The surface that this nanobody covers on the antitoxin HigA, from Enterobacterales, is mostly helical, with aromatic and aliphatic patches among charged and polar side chains.

Target sequence: MTANAARAVKATRELVNAVPFLGGSDSEDDYREALELVEYLIEEDDTNPLIDFLASRIAEYENNNEKFAEFDKAVAAMPVGVALLRTLIDQHNLTYADLKNEIGSKSLVSQILSGQRSLTISHIKALSARFGVKPEWFL

Starting nanobody: EVQLVESGGGLVQPGRSLTLSCAASGFTRRFLFMGWYRQAPGKQRELVAAIVKDTILIADSVKGRFTISRDNAKNSIYLQMNSLRPEDTALYYCAATSASLNFKIYWGQGTQVTVSS

Computed backbone of the complex, before any changes:
Amino acid sequence: MTANAARAVKATRELVNAVPFLGGSDSEDDYREALELVEYLIEEDDTNPLIDFLASRIAEYENNNEKFAEFDKAVAAMPVGVALLRTLIDQHNLTYADLKNEIGSKSLVSQILSGQRSLTISHIKALSARFGVKPEWFL
Amino acid sequence: EVQLVESGGGLVQPGRSLTLSCAASGFTRRFLFMGWYRQAPGKQRELVAAIVKDTILIADSVKGRFTISRDNAKNSIYLQMNSLRPEDTALYYCAATSASLNFKIYWGQGTQVTVSS
């Protein structure tokens, strides 16, 4: 074994110890930490080759993970109006409670976003007025 | 995490056209929403055009003049702005919401569009 090969093996072991996701961990916690790390690197050291290694492993995890397949199926089934509502809530930094005047309880908002309940015409008119978008965008 | 980079803004005369582009960098291609907001000085931010899932939404104020398109291979969206008017003057910024875990929100830095004689 050459000195360079020995160094590479040691460095790889240290990397996997610090970032178990690169070593094949499929835990959600390790996945989440890998996402945070790649975000940090993009902001602070955007030429770091670890970005590409993380991106490749993240893509593999997401493409092969049953939870993501179920999540993607749920999104595909989501009505456009619900998808828009979820997006507006997130983009405006709102809590479900902040929609009391437009929709009602946090539980009702959660049920609408999960597809258990539908938006009513009254909800759509109120949301349209609040967000300055056309009512038909919620249909 | 995804970063959004806008380009294509500038100073133009009324009646002219501009194309804004927004490139998403990073590793995810699963967006619930990608779209364009604009904010004129002293005004509230308004949603101008968006792609939500695969549905295109255009604000009435720009309907018939602006179109939005997506290039999935380049992970980019474009806002074609035709027949520009002085009231279109604003900071235009790209926004996206991931369809991955936690519905992460991404904002661009913005590109200025100024329409004046």

All structures and outcomes here are computed predictions, untested by experiment. Numbering runs sequentially along each chain rather than by an antibody scheme, and residues are the nanobody's unless assigned to the target. Each step mutates the working design, the best so far, in its binding loops (CDRs).

## Step 1

Problem: How does T55Y, a larger side chain in CDR2, fare?

Solution: It scores far below the starting design. Thr55 rests against target Val80, whereas the tyrosine variant has no reliable pose. The ring may be too bulky here.

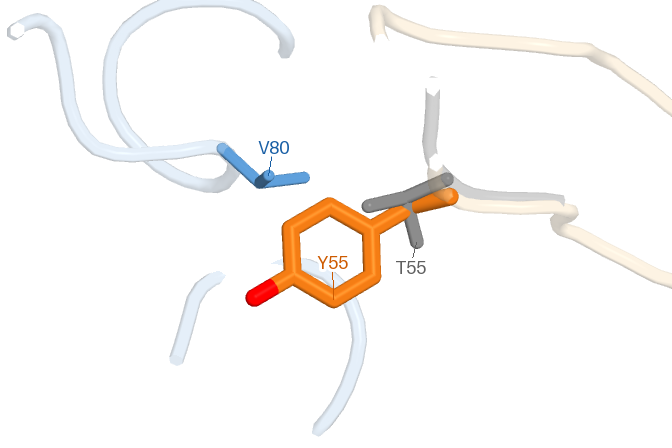
T55Y is shown near target Val80, with the old side chain gray, the new one orange and target residues blue. Dashes in these pictures mark polar contacts in a single prediction; a bond that most other predictions lack is treated as absent in the text.

## Step 2

Problem: What comes of T28F in CDR1 with A99F and I105F in CDR3?

Solution: Together they score above the start and become the working design. Thr28 had no steady partner, but Phe28 lies against target Lys67, Phe68 and Phe71. Ala99 only grazed target Phe71, while Phe99 covers target Phe71, Ala74 and Val75. Phe105 keeps the isoleucine's contacts with target Asp90 and Gln91 and adds target Thr87, although Phe33 leaves target Gln91. Greater nonpolar burial probably helps, but no single mutation can take the credit.

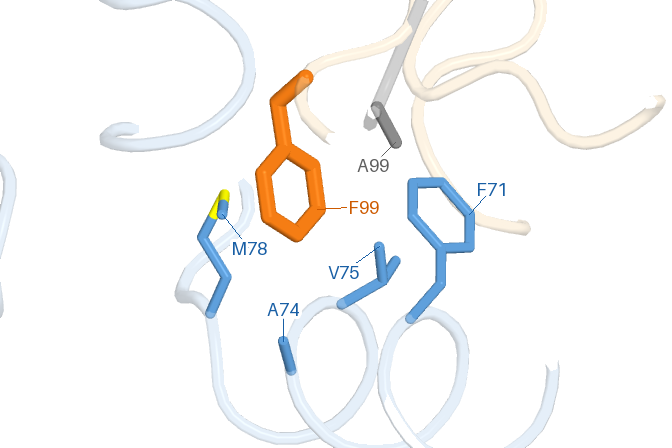
A99F is shown with target Phe71, Ala74, Val75 and Met78.

## Step 3

Problem: What does L57F in CDR2 do?

Solution: The variant scores far below the working design. Leu57 packs against target Trp137, and with phenylalanine the nanobody cannot be placed confidently. Both side chains are hydrophobic, so shape is the likelier issue.

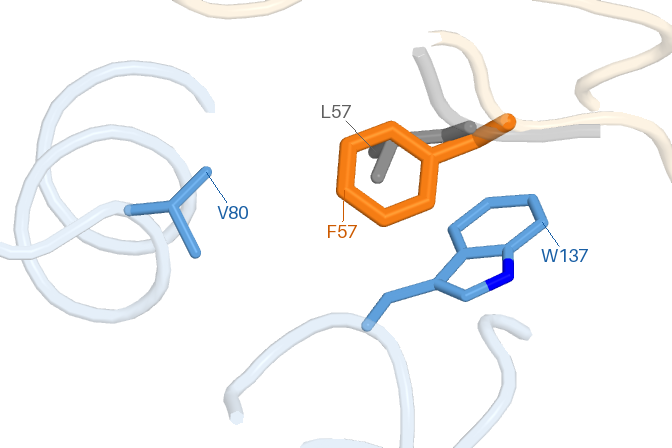
L57F appears beside target Val80 and Trp137.

## Step 4

Problem: R30K exchanges one positive residue for another in CDR1. What follows?

Solution: Lysine scores far below arginine. Arg30 forms salt bridges with target Glu62 and Asp72 and lies against target Phe68 and Phe71; the variant's pose is uncertain. Arginine's broad, flat guanidinium group may span both acids as lysine's amine cannot.

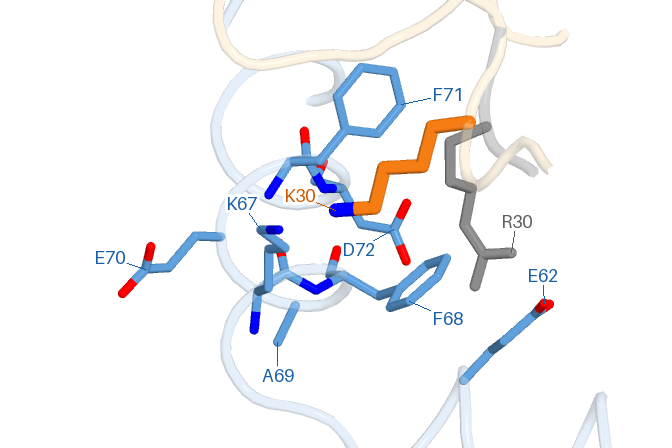
R30K is shown among target Glu62, Phe68, Phe71 and Asp72.

## Step 5

Problem: How does F28I in CDR1 compare?

Solution: It scores below the working design. Phe28 touches target Lys67, Phe68 and Phe71, but isoleucine finds no lasting partner. New packing by Phe27 and Arg29 comes with losses at Lys74 and Phe99. This aromatic patch seems to need more reach than isoleucine offers.

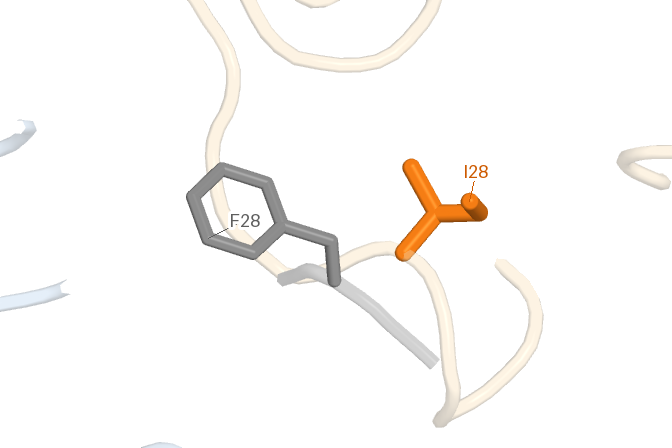
F28I is shown with no target residue close enough to draw.

## Step 6

Problem: What happens when CDR1 takes F28W, R29Y and R30L?

Solution: The trio scores far below the working design, with no dependable pose. It replaces Phe28 at the aromatic patch, Arg29, which touches target Leu35 and pairs with target Glu62, and Arg30. Lost salt bridges are a plausible cause, though the effects cannot be separated.

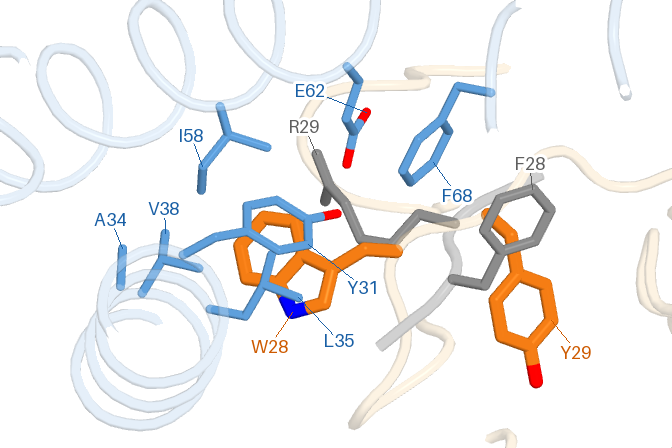
R29Y and F28W appear with target Tyr31, Leu35, Glu62 and Phe68.

## Step 7

Problem: L32D puts an acid in CDR1. What is the result?

Solution: Aspartate scores far below leucine and leaves the pose unresolved. Leu32 nestles among target Val75, Met78, Ala83 and Arg86. Burying a charge in this largely nonpolar hollow is probably costly, even with an arginine nearby.

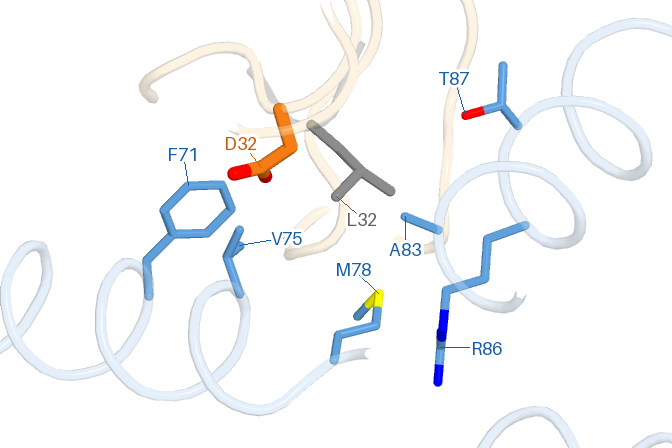
L32D is shown among target Val75, Met78, Ala83 and Arg86.

## Step 8

Problem: What is the effect of G26N in CDR1?

Solution: It scores about level with the working design and is not kept. The Gly26 backbone hydrogen-bonds to target Glu39, whereas Asn26 merely brushes target Ala55. The pose shifts: among other changes, Ser100 gains a hydrogen bond to target Glu62, while Phe28 and Arg30 leave target Phe68. Gains and losses may cancel.

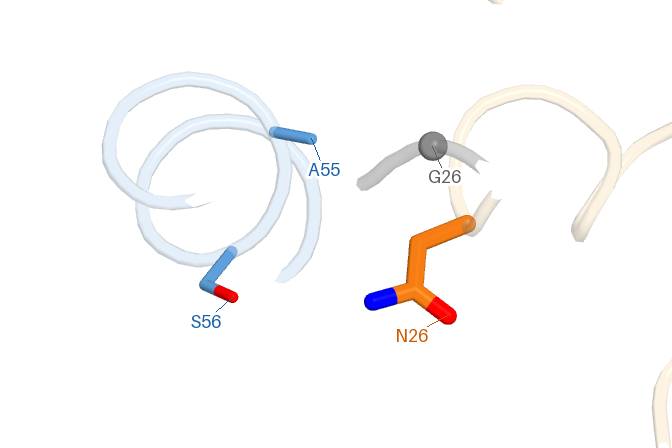
G26N appears near target Ala55 and Ser56.

## Step 9

Problem: How do R30M, L57Y and T97K, one in each CDR, fare together?

Solution: They score far below the working design, and no convincing complex emerges. The original residues supply the Arg30 salt bridges, packing on target Trp137 and a hydrogen bond from Thr97 to target Asp90. Steps 3 and 4 make positions 57 and 30 suspects, without settling the cause.

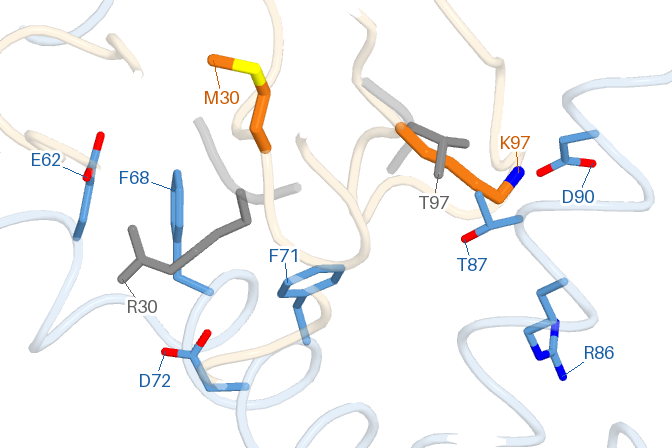
R30M and T97K are shown with target Glu62, Asp72, Thr87 and Asp90.

## Step 10

Problem: What follows from F27W and F31V in CDR1 with F103Y in CDR3?

Solution: This set scores below the working design. Phe27 touches target Arg32 and has a backbone hydrogen bond with target Tyr31, while Phe31 grazes target Phe71; neither replacement holds a steady contact. Tyr103 retains target Arg86 but loses target Asp90. Phe28 and Phe99 also shed packing, so the cost may be spread out.

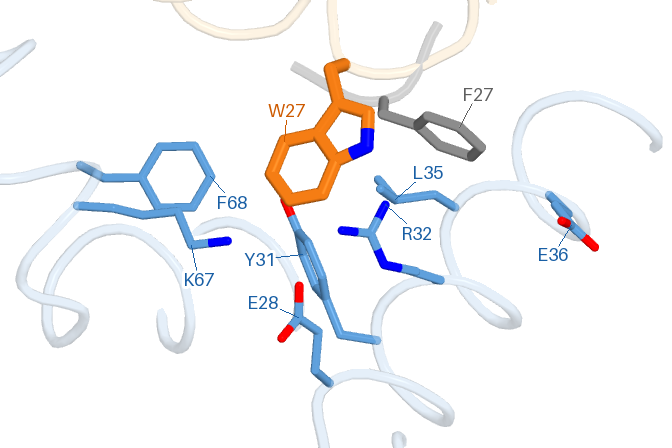
F27W is shown with target Tyr31, Arg32 and Leu35.

## Step 11

Problem: Where do F28V, K53L and S98H, spread over the three CDRs, leave the design?

Solution: The variant scores far below the working design and lacks a trustworthy pose. Lys53 hydrogen-bonds to the backbone of target Val75 and Met78, which a leucine side chain cannot do. Valine removes the ring at position 28, while Ser98 only skims target Phe71. Any of these mutations could contribute.

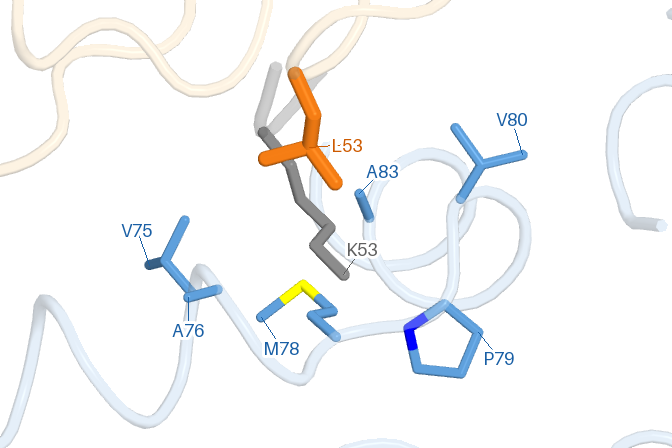
K53L appears beside target Val75, Ala76, Met78 and Ala83.

## Step 12

Problem: What do R29N and L32R in CDR1 do alongside T55I in CDR2?

Solution: The combination scores far below the working design, and its placement is uncertain. It removes Arg29's salt bridge to target Glu62, alters the neighbor of target Val80 and charges the position facing target Val75 and Met78. As in step 7, that hollow may reject charge, although L32R is not tested alone.

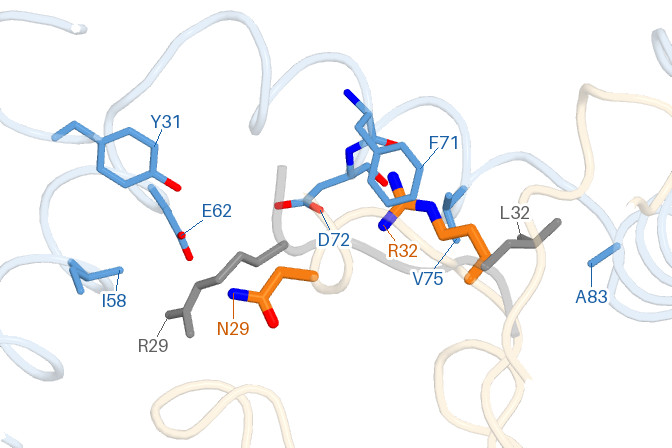
L32R and R29N are shown with target Glu62, Phe71, Val75 and Ala83.

## Step 13

Problem: How does T97A, a smaller side chain in CDR3, fare?

Solution: Alanine scores above threonine and joins the working design. Thr97 touches target Thr87 and hydrogen-bonds to target Asp90; Ala97 has no steady contact, though Val52 gains one with target Val80. The contacts do not clearly explain the improvement.

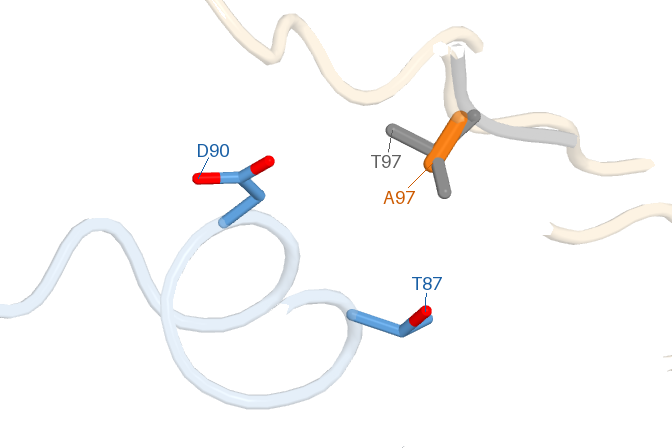
T97A appears near target Thr87 and Asp90.

## Step 14

Problem: V52L lengthens a CDR2 side chain. What is the outcome?

Solution: It scores above the working design and is carried forward. Leu52 keeps valine's contacts with target Val80 and Ala83 and also reaches target Leu84. Fuller coverage of this nonpolar helix face apparently outweighs packing lost by Lys53 and Thr55.

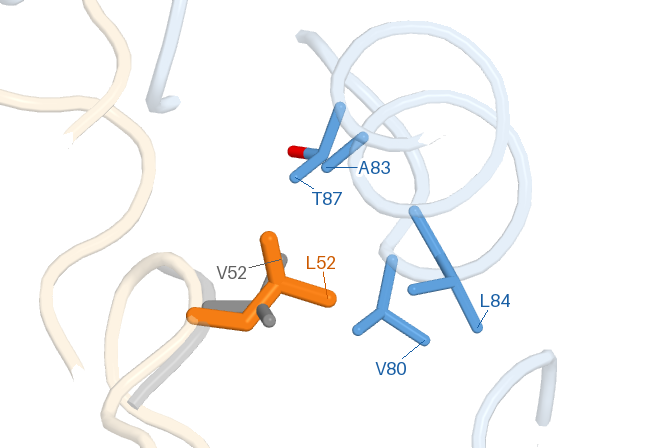
V52L is shown with target Val80, Ala83, Leu84 and Thr87.

## Step 15

Problem: What does R30Y in CDR1 do?

Solution: Tyrosine scores far below arginine. It still touches target Phe68 and hydrogen-bonds to target Asp72, but the salt bridges, a hydrogen bond to target Asn63 and packing on target Phe71 disappear. With step 4, this suggests that arginine's charge and shape both matter.

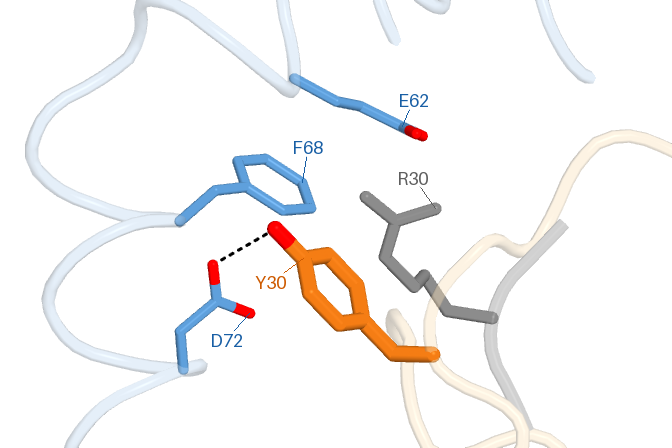
R30Y appears with target Glu62, Phe68 and Asp72.

## What HigA wants from a binder

The best design carries T28F, V52L, T97A, A99F and I105F. It scores far above the start, and its predicted interface is moderately confident.

Final nanobody: EVQLVESGGGLVQPGRSLTLSCAASGFFRRFLFMGWYRQAPGKQRELVAAILKDTILIADSVKGRFTISRDNAKNSIYLQMNSLRPEDTALYYCAAASFSLNFKFYWGQGTQVTVSS

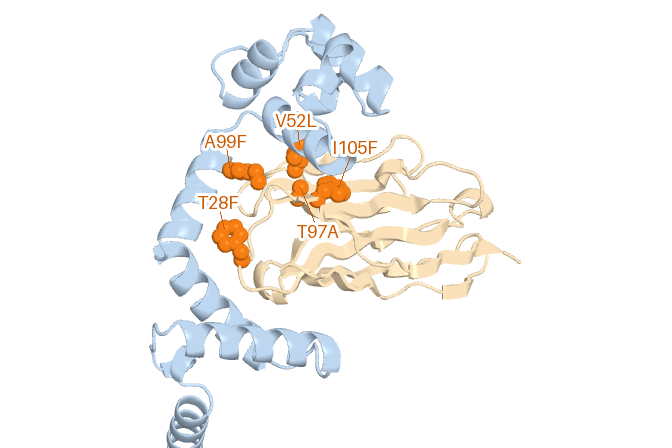
The whole complex shows HigA in pale blue and the nanobody in pale orange, with mutated side chains as orange spheres.

The predictions favor Arg30 between target Glu62 and Asp72, Phe28 against target Phe68 and Phe71, and leucines on nonpolar ground: Leu32 by target Val75 and Met78, Leu52 by target Leu84, and Leu57 on target Trp137. They prefer alanine to threonine at position 97. Phe99, Phe105, the Arg29 salt bridge and Lys53's hydrogen bonds to the target backbone also support the modelled interface, though these positions are tested only in combinations.

The predictions disfavor replacing Arg30, even with lysine, placing charge at position 32, and adding aromatic bulk at positions 55 or 57.